# Swapping residues in a nanobody against an LHH domain-containing protein

The target was an LHH domain-containing protein from Bacillota: MVYYDPSGYKKKGMDCGGKGDSFGKNDKDEIIEDLGDGTFKIKNWDGYPNGPKPDGPFKILEGEKYDSARKEANKANANIHKQNPSVKGMQIHEVHPVKFGGSPTNITNKIPLTPKEHAKYTTWWNRLLRKIKK

The starting nanobody, numbered sequentially along its chain, was: EVQLQASGGGLVQPGGSLRLSCAASGISVEKILVSWYRQAPGKQREVVATITPVGSTNYQDSVEGRFTISRDMAKNTVYLQMNSLKPEDTAVYFCNALLFRNLILNYWGQGTQVTVSS

A model of the two together, with the target as the first chain:
């Protein structure tokens, strides 16, 4: 499955089984726009933290694809910590999250954040993920 | 070209205060991770305080509550306010900048001596 929910959505005429009933009650179309190729863009960034915002497009990685990408990202981040003492005590945030298809290794996709600041991003992205999986 | 100029060191009695300055040129302080390091005689250089590009801060345990890192966007300068200074804070202090681009670029300022003595 290229995206996570066969009852989910698609651009205009998105159909999770005859959408005049179920889909019309769902705020997904106000939040994301399905691009039809297994990716989407985000239409509503309300509450996003004060910091860099990725351009997309986005997809949701699951299972082994996610596990493999997360492992690569963790390895790259460990190397950044090893080589740069000034980021000690911080977390390396992927601006375009790995869960949403972002590069696990590109330095351009990484910023160091305090744990408190990083939690604001993970909270926002987790909230988004819950909304689109409904 | 990115350059960092550190200043503000000196001799101070225990319990006293100093403010170090790290003036940046060639890049905005909003685009770099800026850290203050210190190196005491015979010891390894260590990070004491860091301010991220988004403005969040982190401190070494031994200085937290006594030191404050901040920045002034108009002057493109990062400060380290050092209060309640102790003899063990005696060191050469250096400012450092990391820039996350295609690779991590690393810039150092010259050291400034801080001496805390009775």
């Amino acid at each position: 499955m290229v995206y996570y929910d066969p009852s989910g959505y698609k651009k205009k005429g998105m159909d999770c089984g005859g959408k005049g009933d179920s889909f019309g009650k769902n705020d997904k179309d106000e939040i994301i726009e399905d691009l039809g190729d297994g990716t989407f863009k985000i239409k509503n960034w309300d509450g996003y933290p004060n910091g860099p915002k990725p351009d997309g497009p986005f997809k949701i990685l699951e299972g082994e694809k996610y596990d493999s990408a997360r492992k690569e990202a963790n390895k790259a981040n460990a190397n950044i910590h090893k080589q740069n003492p000034s980021v000690k005590g911080m977390q390396i945030h992927e601006v375009h999250p790995v869960k949403f298809g972002g590069s696990p290794t590109n330095i351009t996709n990484k910023i160091p954040l305090t744990p408190k600041e990083h939690a604001k991003y993970t909270t926002w992205w987790n909230r988004l993920l819950r909304k689109i999986k409904k | 070209e990115v350059q960092l100029q550190a200043s503000g060191g000196g001799l101070v009695q225990p319990g006293g205060s100093l403010r170090l300055s790290c003036a940046a040129s060639g890049i905005s302080v909003e685009k770099i991770l800026v850290s203050w390091y210190r190196q005491a005689p015979g010891k390894q250089r260590e990070v004491v305080a860091t301010i991220t590009p988004v403005g969040s801060t982190n401190y070494q345990d031994s200085v937290e509550g006594r030191f404050t890192i901040s920045r002034d966007m108009a002057k493109n300068t990062v400060y380290l306010q050092m209060n309640s200074l102790k003899p063990e804070d005696t060191a050469v202090y250096f400012c450092n900048a990391l820039l996350f681009r295609n690779l991590i670029l690393n810039y150092w300022g010259q050291g400034t001596q801080v001496t805390v003595s009775s």

All structures and binding outcomes here were predicted by computation, and none was measured.

1. The first mutant made Asn102→Val + Leu103→Phe in the binder's CDR3 loop. Asn102 had only grazed the target's Ile107 and Thr108, and Leu103 had grazed Ile107. With these swaps, the target was predicted to find the binder an essentially unchanged partner, so the starting design stayed the running best. The new side chains were just as peripheral, which probably explained the indifference.

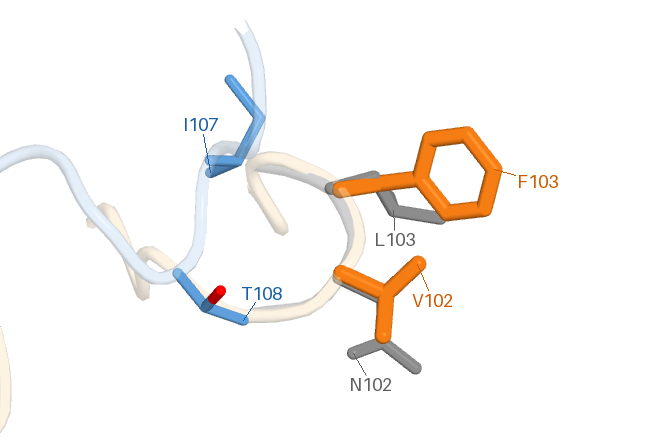
Asn102→Val + Leu103→Phe beside target Ile107 and Thr108, with old side chains gray, new ones orange and target residues blue. Dashes in these pictures mark polar contacts in a single prediction; only those that persist from model to model count as bonds in the text.

2. Next came Leu33→Gln + Ile104→Met. Leu33, in CDR1, had rested on the target's Pro112, and Ile104, in CDR3, on its Ile80, Asn84 and Ile107. With this pair, the binder ranked far below the running best in predicted binding. No reliable bound arrangement emerged. Making one hydrophobic contact polar and another more flexible may have loosened the fit, but the effects could not be separated.

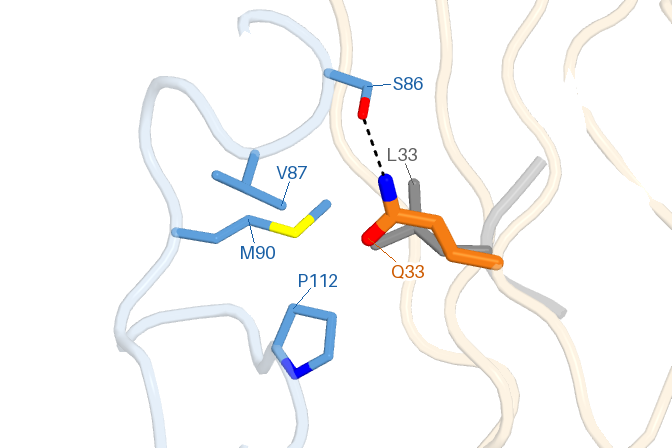
Leu33→Gln near target Ser86, Val87, Met90 and Pro112.

3. Val54→Leu lengthened a CDR2 side chain that had lain against the target's Leu113 and Glu117. This mutant's predicted affinity rose above the running best, and the swap was kept. Leu54 held those contacts and also reached the target's Gly51 and Tyr121, while the binder's Thr52 and the backbone of its Ser56 gained hydrogen bonds to target Glu117. Leucine probably filled space that valine was too short to reach.

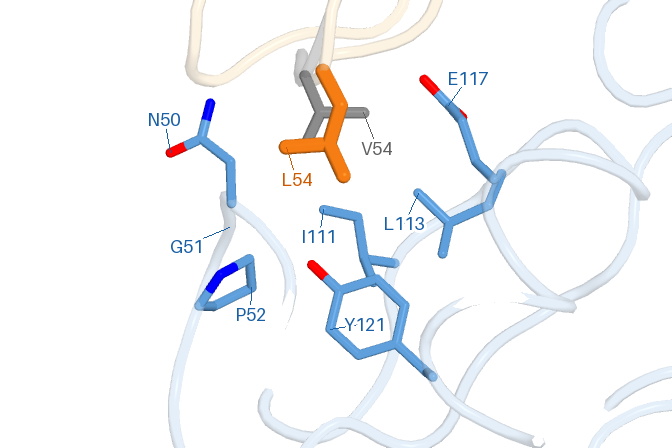
Val54→Leu among target Gly51, Ile111, Leu113, Glu117 and Tyr121.

4. Ser56→Asp + Arg101→Ser altered CDR2 and CDR3. Ser56 had touched the target's Thr114 and hydrogen-bonded to its Glu117, while Arg101 had bonded backbone to backbone with its Thr108. The computed effect was stronger binding, making this the running best. Ser101 preserved the backbone bond. Asp56 gained a hydrogen bond to Thr114 and kept its backbone bond to Glu117, but brought a negative charge near that glutamate. These mixed contacts did not settle which swap helped.

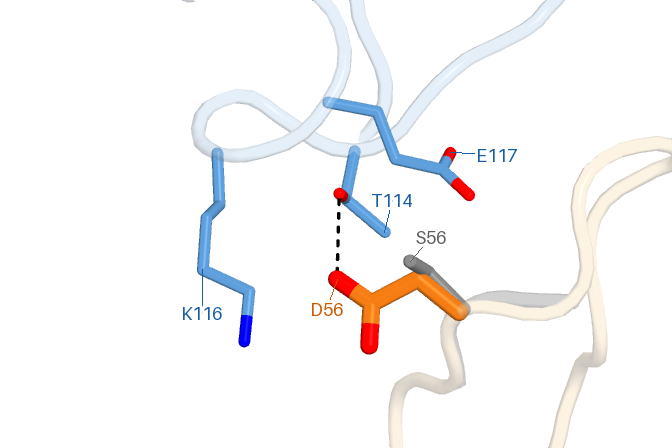
Ser56→Asp beside target Thr114, Lys116 and Glu117.

5. Leu54→Ile + Leu98→Tyr replaced two leucines. Leu54 by now sat against the target's Gly51, Ile111, Leu113 and Tyr121, and Leu98, in CDR3, against its Asn84. Introduced into this binder, the pair was a severe setback for predicted binding. The complex could not be modelled with confidence, so any reason is tentative: isoleucine branches closer to the backbone, tyrosine is much bulkier, and either might have spoiled the fit.

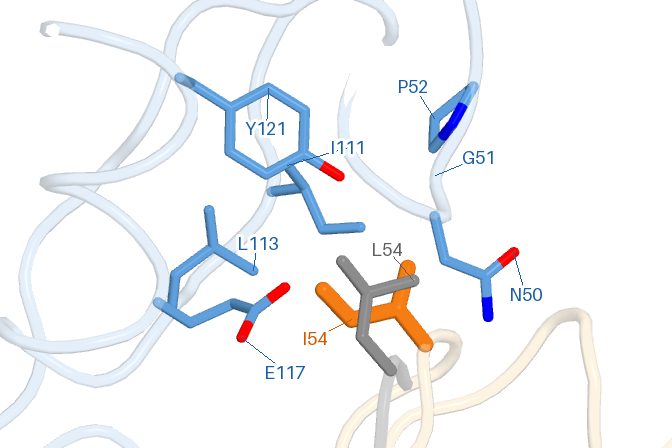
Leu54→Ile among target Gly51, Ile111, Leu113 and Tyr121.

6. Leu98→Val + Asn106→Arg changed CDR3 near the target's Asn84, which Leu98 had pressed against and Asn106 had only brushed. The computed call was a large loss of binding. Arg106 hydrogen-bonded to the target's Asn84 and Gln83 backbone, but Val98 scarcely reached Asn84, and the binder's framework Val47 came away from target Pro85 and Ser86. The new hydrogen bonds may have been poor compensation for lost packing.

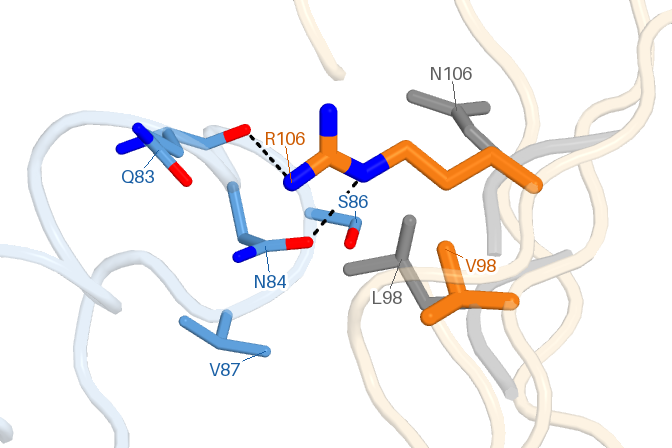
Leu98→Val + Asn106→Arg near target Gln83, Asn84, Ser86 and Val87.

7. In Thr50→Asn + Asn102→Phe, the CDR2 threonine had leaned on the target's Met90, and the CDR3 asparagine had skimmed its Ile107 and Thr108. The target was predicted to find this mutant about as tight a partner as the running best, which stayed in place. Asn50 kept the Met90 contact and bonded to the backbone of target Ser86, while Phe102 remained marginal. An added hydrogen bond may do little more than replace one made with water.

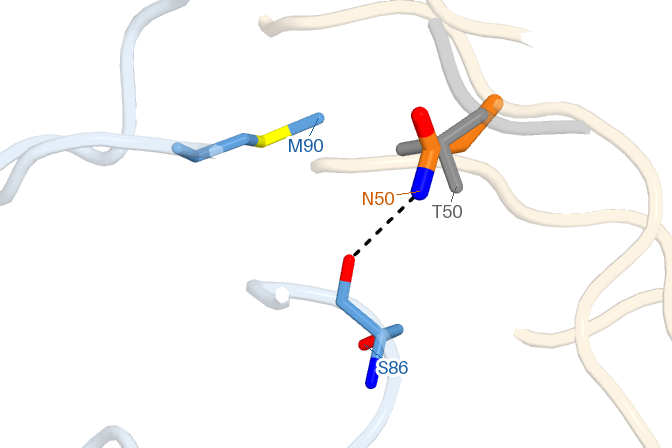
Thr50→Asn beside target Ser86 and Met90.

8. Ser35→Ile + Leu98→Phe enlarged a CDR1 residue that had hardly met the target's Ser86, along with the leucine on its Asn84. With these swaps, the binder was predicted to rank far below the running best. There was no trustworthy bound structure to inspect, though crowding was plausible. Every replacement of Leu98 so far had fared very badly, but always alongside another swap.

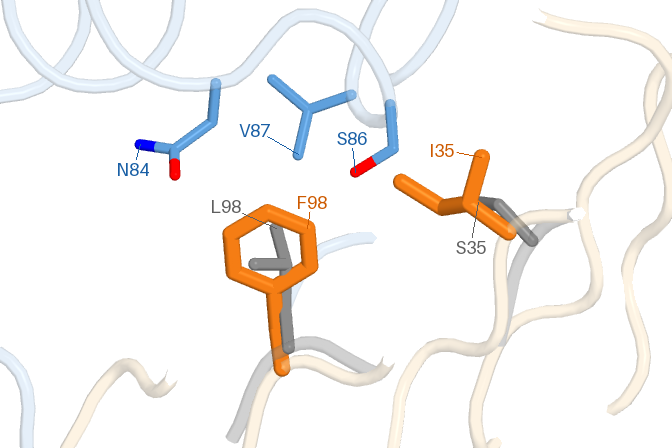
Ser35→Ile + Leu98→Phe, laid onto the earlier design's pose, near target Asn84, Ser86 and Val87.

9. Leu33→Thr + Thr52→Ser shrank two side chains. Leu33 had contacted the target's Ser86 and Pro112, and Thr52, in CDR2, its Met90, Leu113 and Glu117, with a hydrogen bond to the last. The mutant's modelled affinity sank below the running best. Thr33 retained only Pro112, and Ser52 made just glancing contacts, without the Glu117 bond. The smaller residues probably left the interface less well filled.

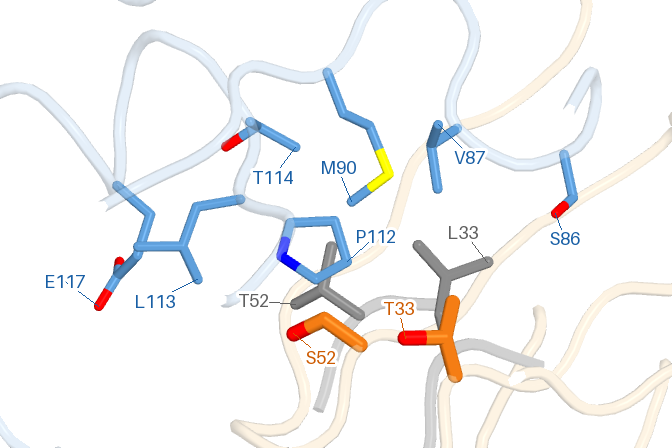
Leu33→Thr + Thr52→Ser near target Ser86, Met90, Pro112, Leu113 and Glu117.

10. Leu54→Phe put an aromatic ring where leucine had met the target's Gly51, Ile111, Leu113 and Tyr121. The expected effect was much weaker binding. Phe54 lost Ile111 and Tyr121, and its binder neighbours suffered too: Thr52 no longer packed against Leu113 or Glu117, nor Pro53 against Ile111. The ring was probably the wrong size or shape for a site that had preferred leucine to valine.

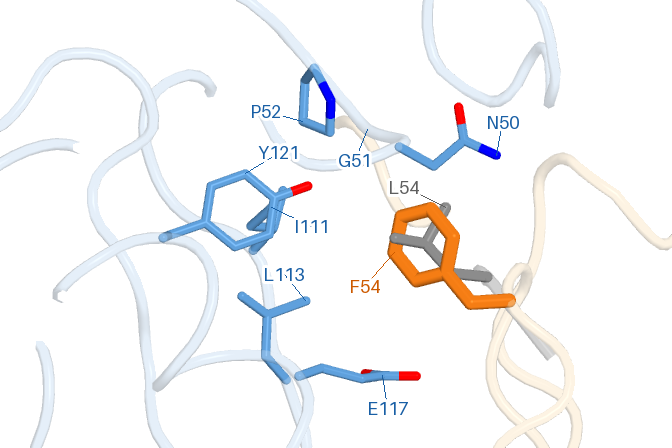
Leu54→Phe among target Gly51, Ile111, Leu113, Glu117 and Tyr121.

11. Ser101→Asn + Leu103→Val returned to CDR3, where Ser101 had bonded to the backbone of target Thr108 and Leu103 had lightly touched target Ile107. In this binder, the pair was predicted to be roughly neutral for binding, and it was not kept. Both contacts persisted, probably because one used only backbone atoms and the other was too slight to depend on side-chain size.

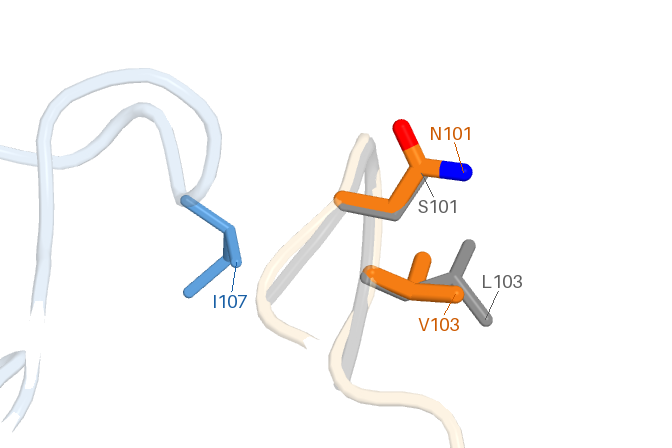
Ser101→Asn + Leu103→Val beside target Ile107.

12. Ser35→Asn + Thr52→Asp changed the serine at the fringe of target Ser86 and the threonine on target Met90, Leu113 and Glu117. The predicted verdict was no real change in binding, and the running best stood. Asn35 bonded to the Ser86 backbone, while the binder's framework Tyr37 lost its own bond there. Asp52 kept Leu113 and bonded to the backbone of target Thr114, and the binder's Asp56 formed a salt bridge with target Lys116. Gains and losses seemed to cancel.

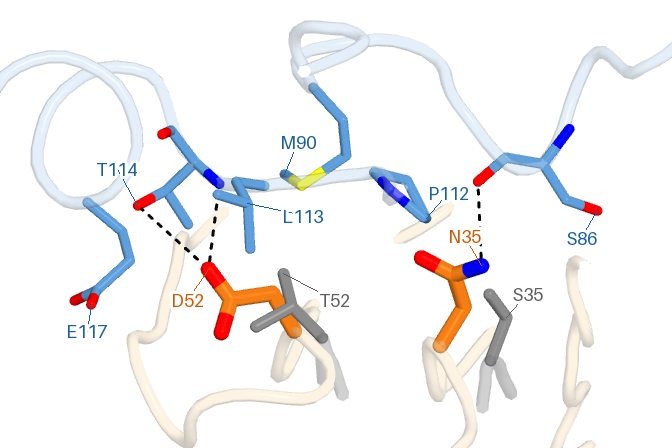
Ser35→Asn + Thr52→Asp near target Ser86, Met90, Leu113, Thr114 and Glu117.

13. Pro53→Phe + Asp56→Glu enlarged two CDR2 residues. Pro53 had sat on the target's Ile111 and Pro112, and Asp56 had hydrogen-bonded to its Thr114 and, through the backbone, its Glu117. With these swaps, predicted binding ranked below the running best. Phe53 kept proline's partners, but Glu56 lost the hydrogen bonds while staying near the negative Glu117. Uncompensated repulsion may have hurt, as may the loss of proline's rigidity.

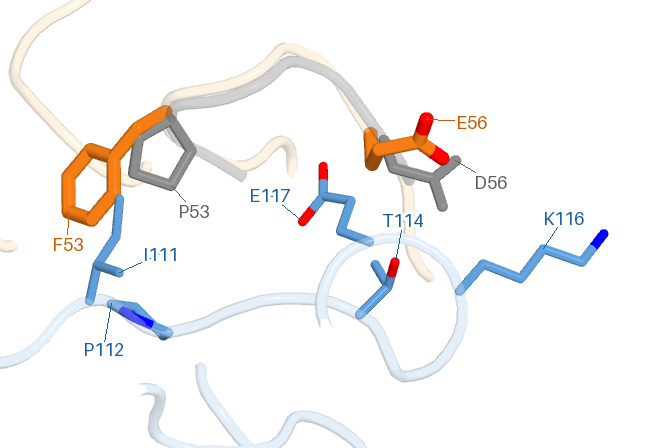
Pro53→Phe + Asp56→Glu near target Ile111, Pro112, Thr114 and Glu117.

14. Asp56→Gly + Asn58→Arg removed the acidic side chain beside target Thr114 and Glu117 and lengthened a CDR2 residue that had rested on target Met90. The mutant's computed affinity climbed above the running best, which it replaced. Gly56 gave up Thr114 but kept the backbone bond to Glu117. Arg58 lay along the target's Lys88, Gly89 and Met90 and bonded to the Lys88 backbone. Relief of repulsion, broader packing or both could account for the gain.

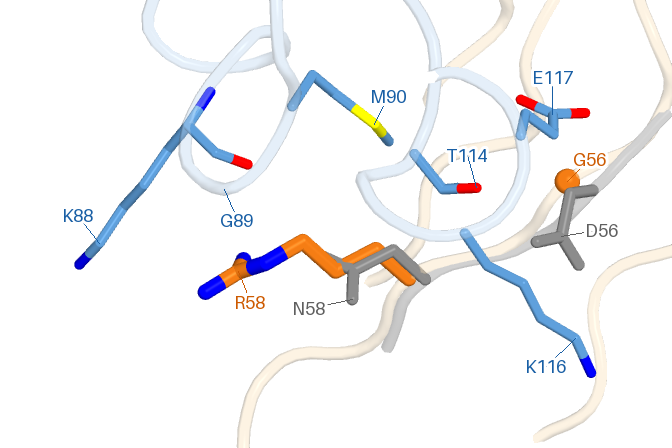
Asp56→Gly + Asn58→Arg near target Lys88, Gly89, Met90, Thr114 and Glu117.

15. Leu33→Lys placed a positive charge where leucine had touched the target's Ser86 and Pro112. The predicted effect was weaker binding, so the swap was dropped. Lys33 hydrogen-bonded to Ser86 and added contacts with target Val87 and Met90, but the binder's Arg58 lost its hold on target Lys88. That loss, or the cost of burying a charge among hydrophobic residues, probably outweighed the additions.

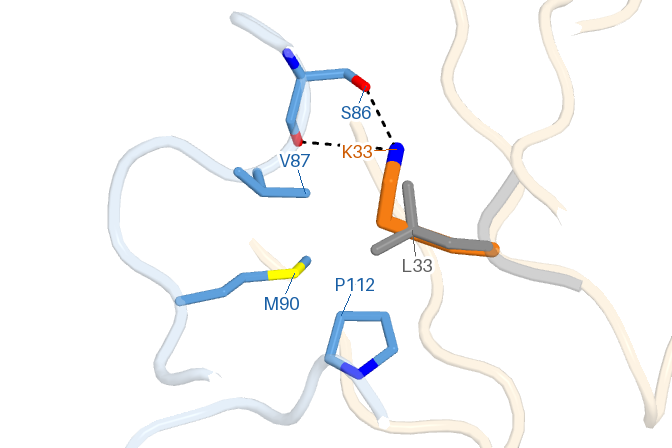
Leu33→Lys among target Ser86, Val87, Met90 and Pro112.

The overall best was mutant 14, which differed from the start by Val54→Leu + Ser56→Gly + Asn58→Arg + Arg101→Ser. It had a confidently modelled interface and was predicted to bind far better than the starting nanobody.

Its sequence was: EVQLQASGGGLVQPGGSLRLSCAASGISVEKILVSWYRQAPGKQREVVATITPLGGTRYQDSVEGRFTISRDMAKNTVYLQMNSLKPEDTAVYFCNALLFSNLILNYWGQGTQVTVSS

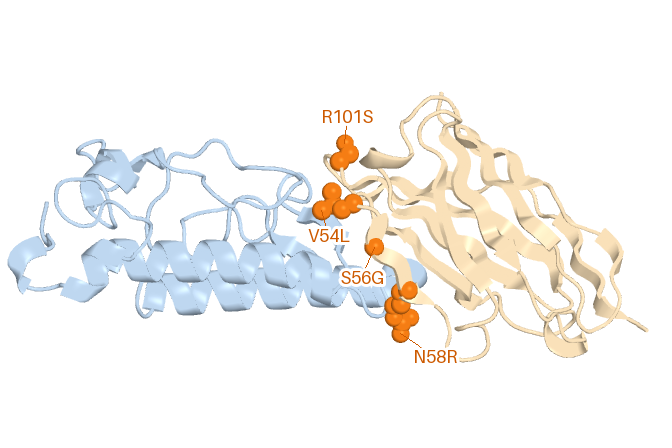
The final complex, with the target pale blue, the binder pale orange and side chains that differ from the start as orange spheres.

The predictions favored a closely fitted CDR2. The clearest preference was for leucine at binder position 54, against the target's Gly51, Ile111, Leu113 and Tyr121. Around it, the binder's Thr50, Thr52 and Pro53 covered target Met90 and Ile111 to Leu113, while Thr52 and the Gly56 backbone bonded to target Glu117. Glycine at 56 and a long arginine at 58 were favored as a pair.

Elsewhere, the favored designs kept hydrophobic side chains: Leu33 on target Pro112, Leu98 on target Asn84, and Phe100 and Ile104 on target Ile80 and Ile107. Framework Tyr37 and Val47 met target Ser86, although they, like Phe100, were never varied. Binder position 101 contributed through its backbone, and 102 and 103 tolerated the swaps tried.

The predictions argued against an aromatic ring at binder position 54 and lysine at 33. On the less certain evidence of paired swaps, they also discouraged resizing Leu98, putting other polar residues at 33, and combining phenylalanine at 53 with glutamate at 56. Extra hydrogen bonds were no dependable route to better predicted binding, especially when existing packing was lost.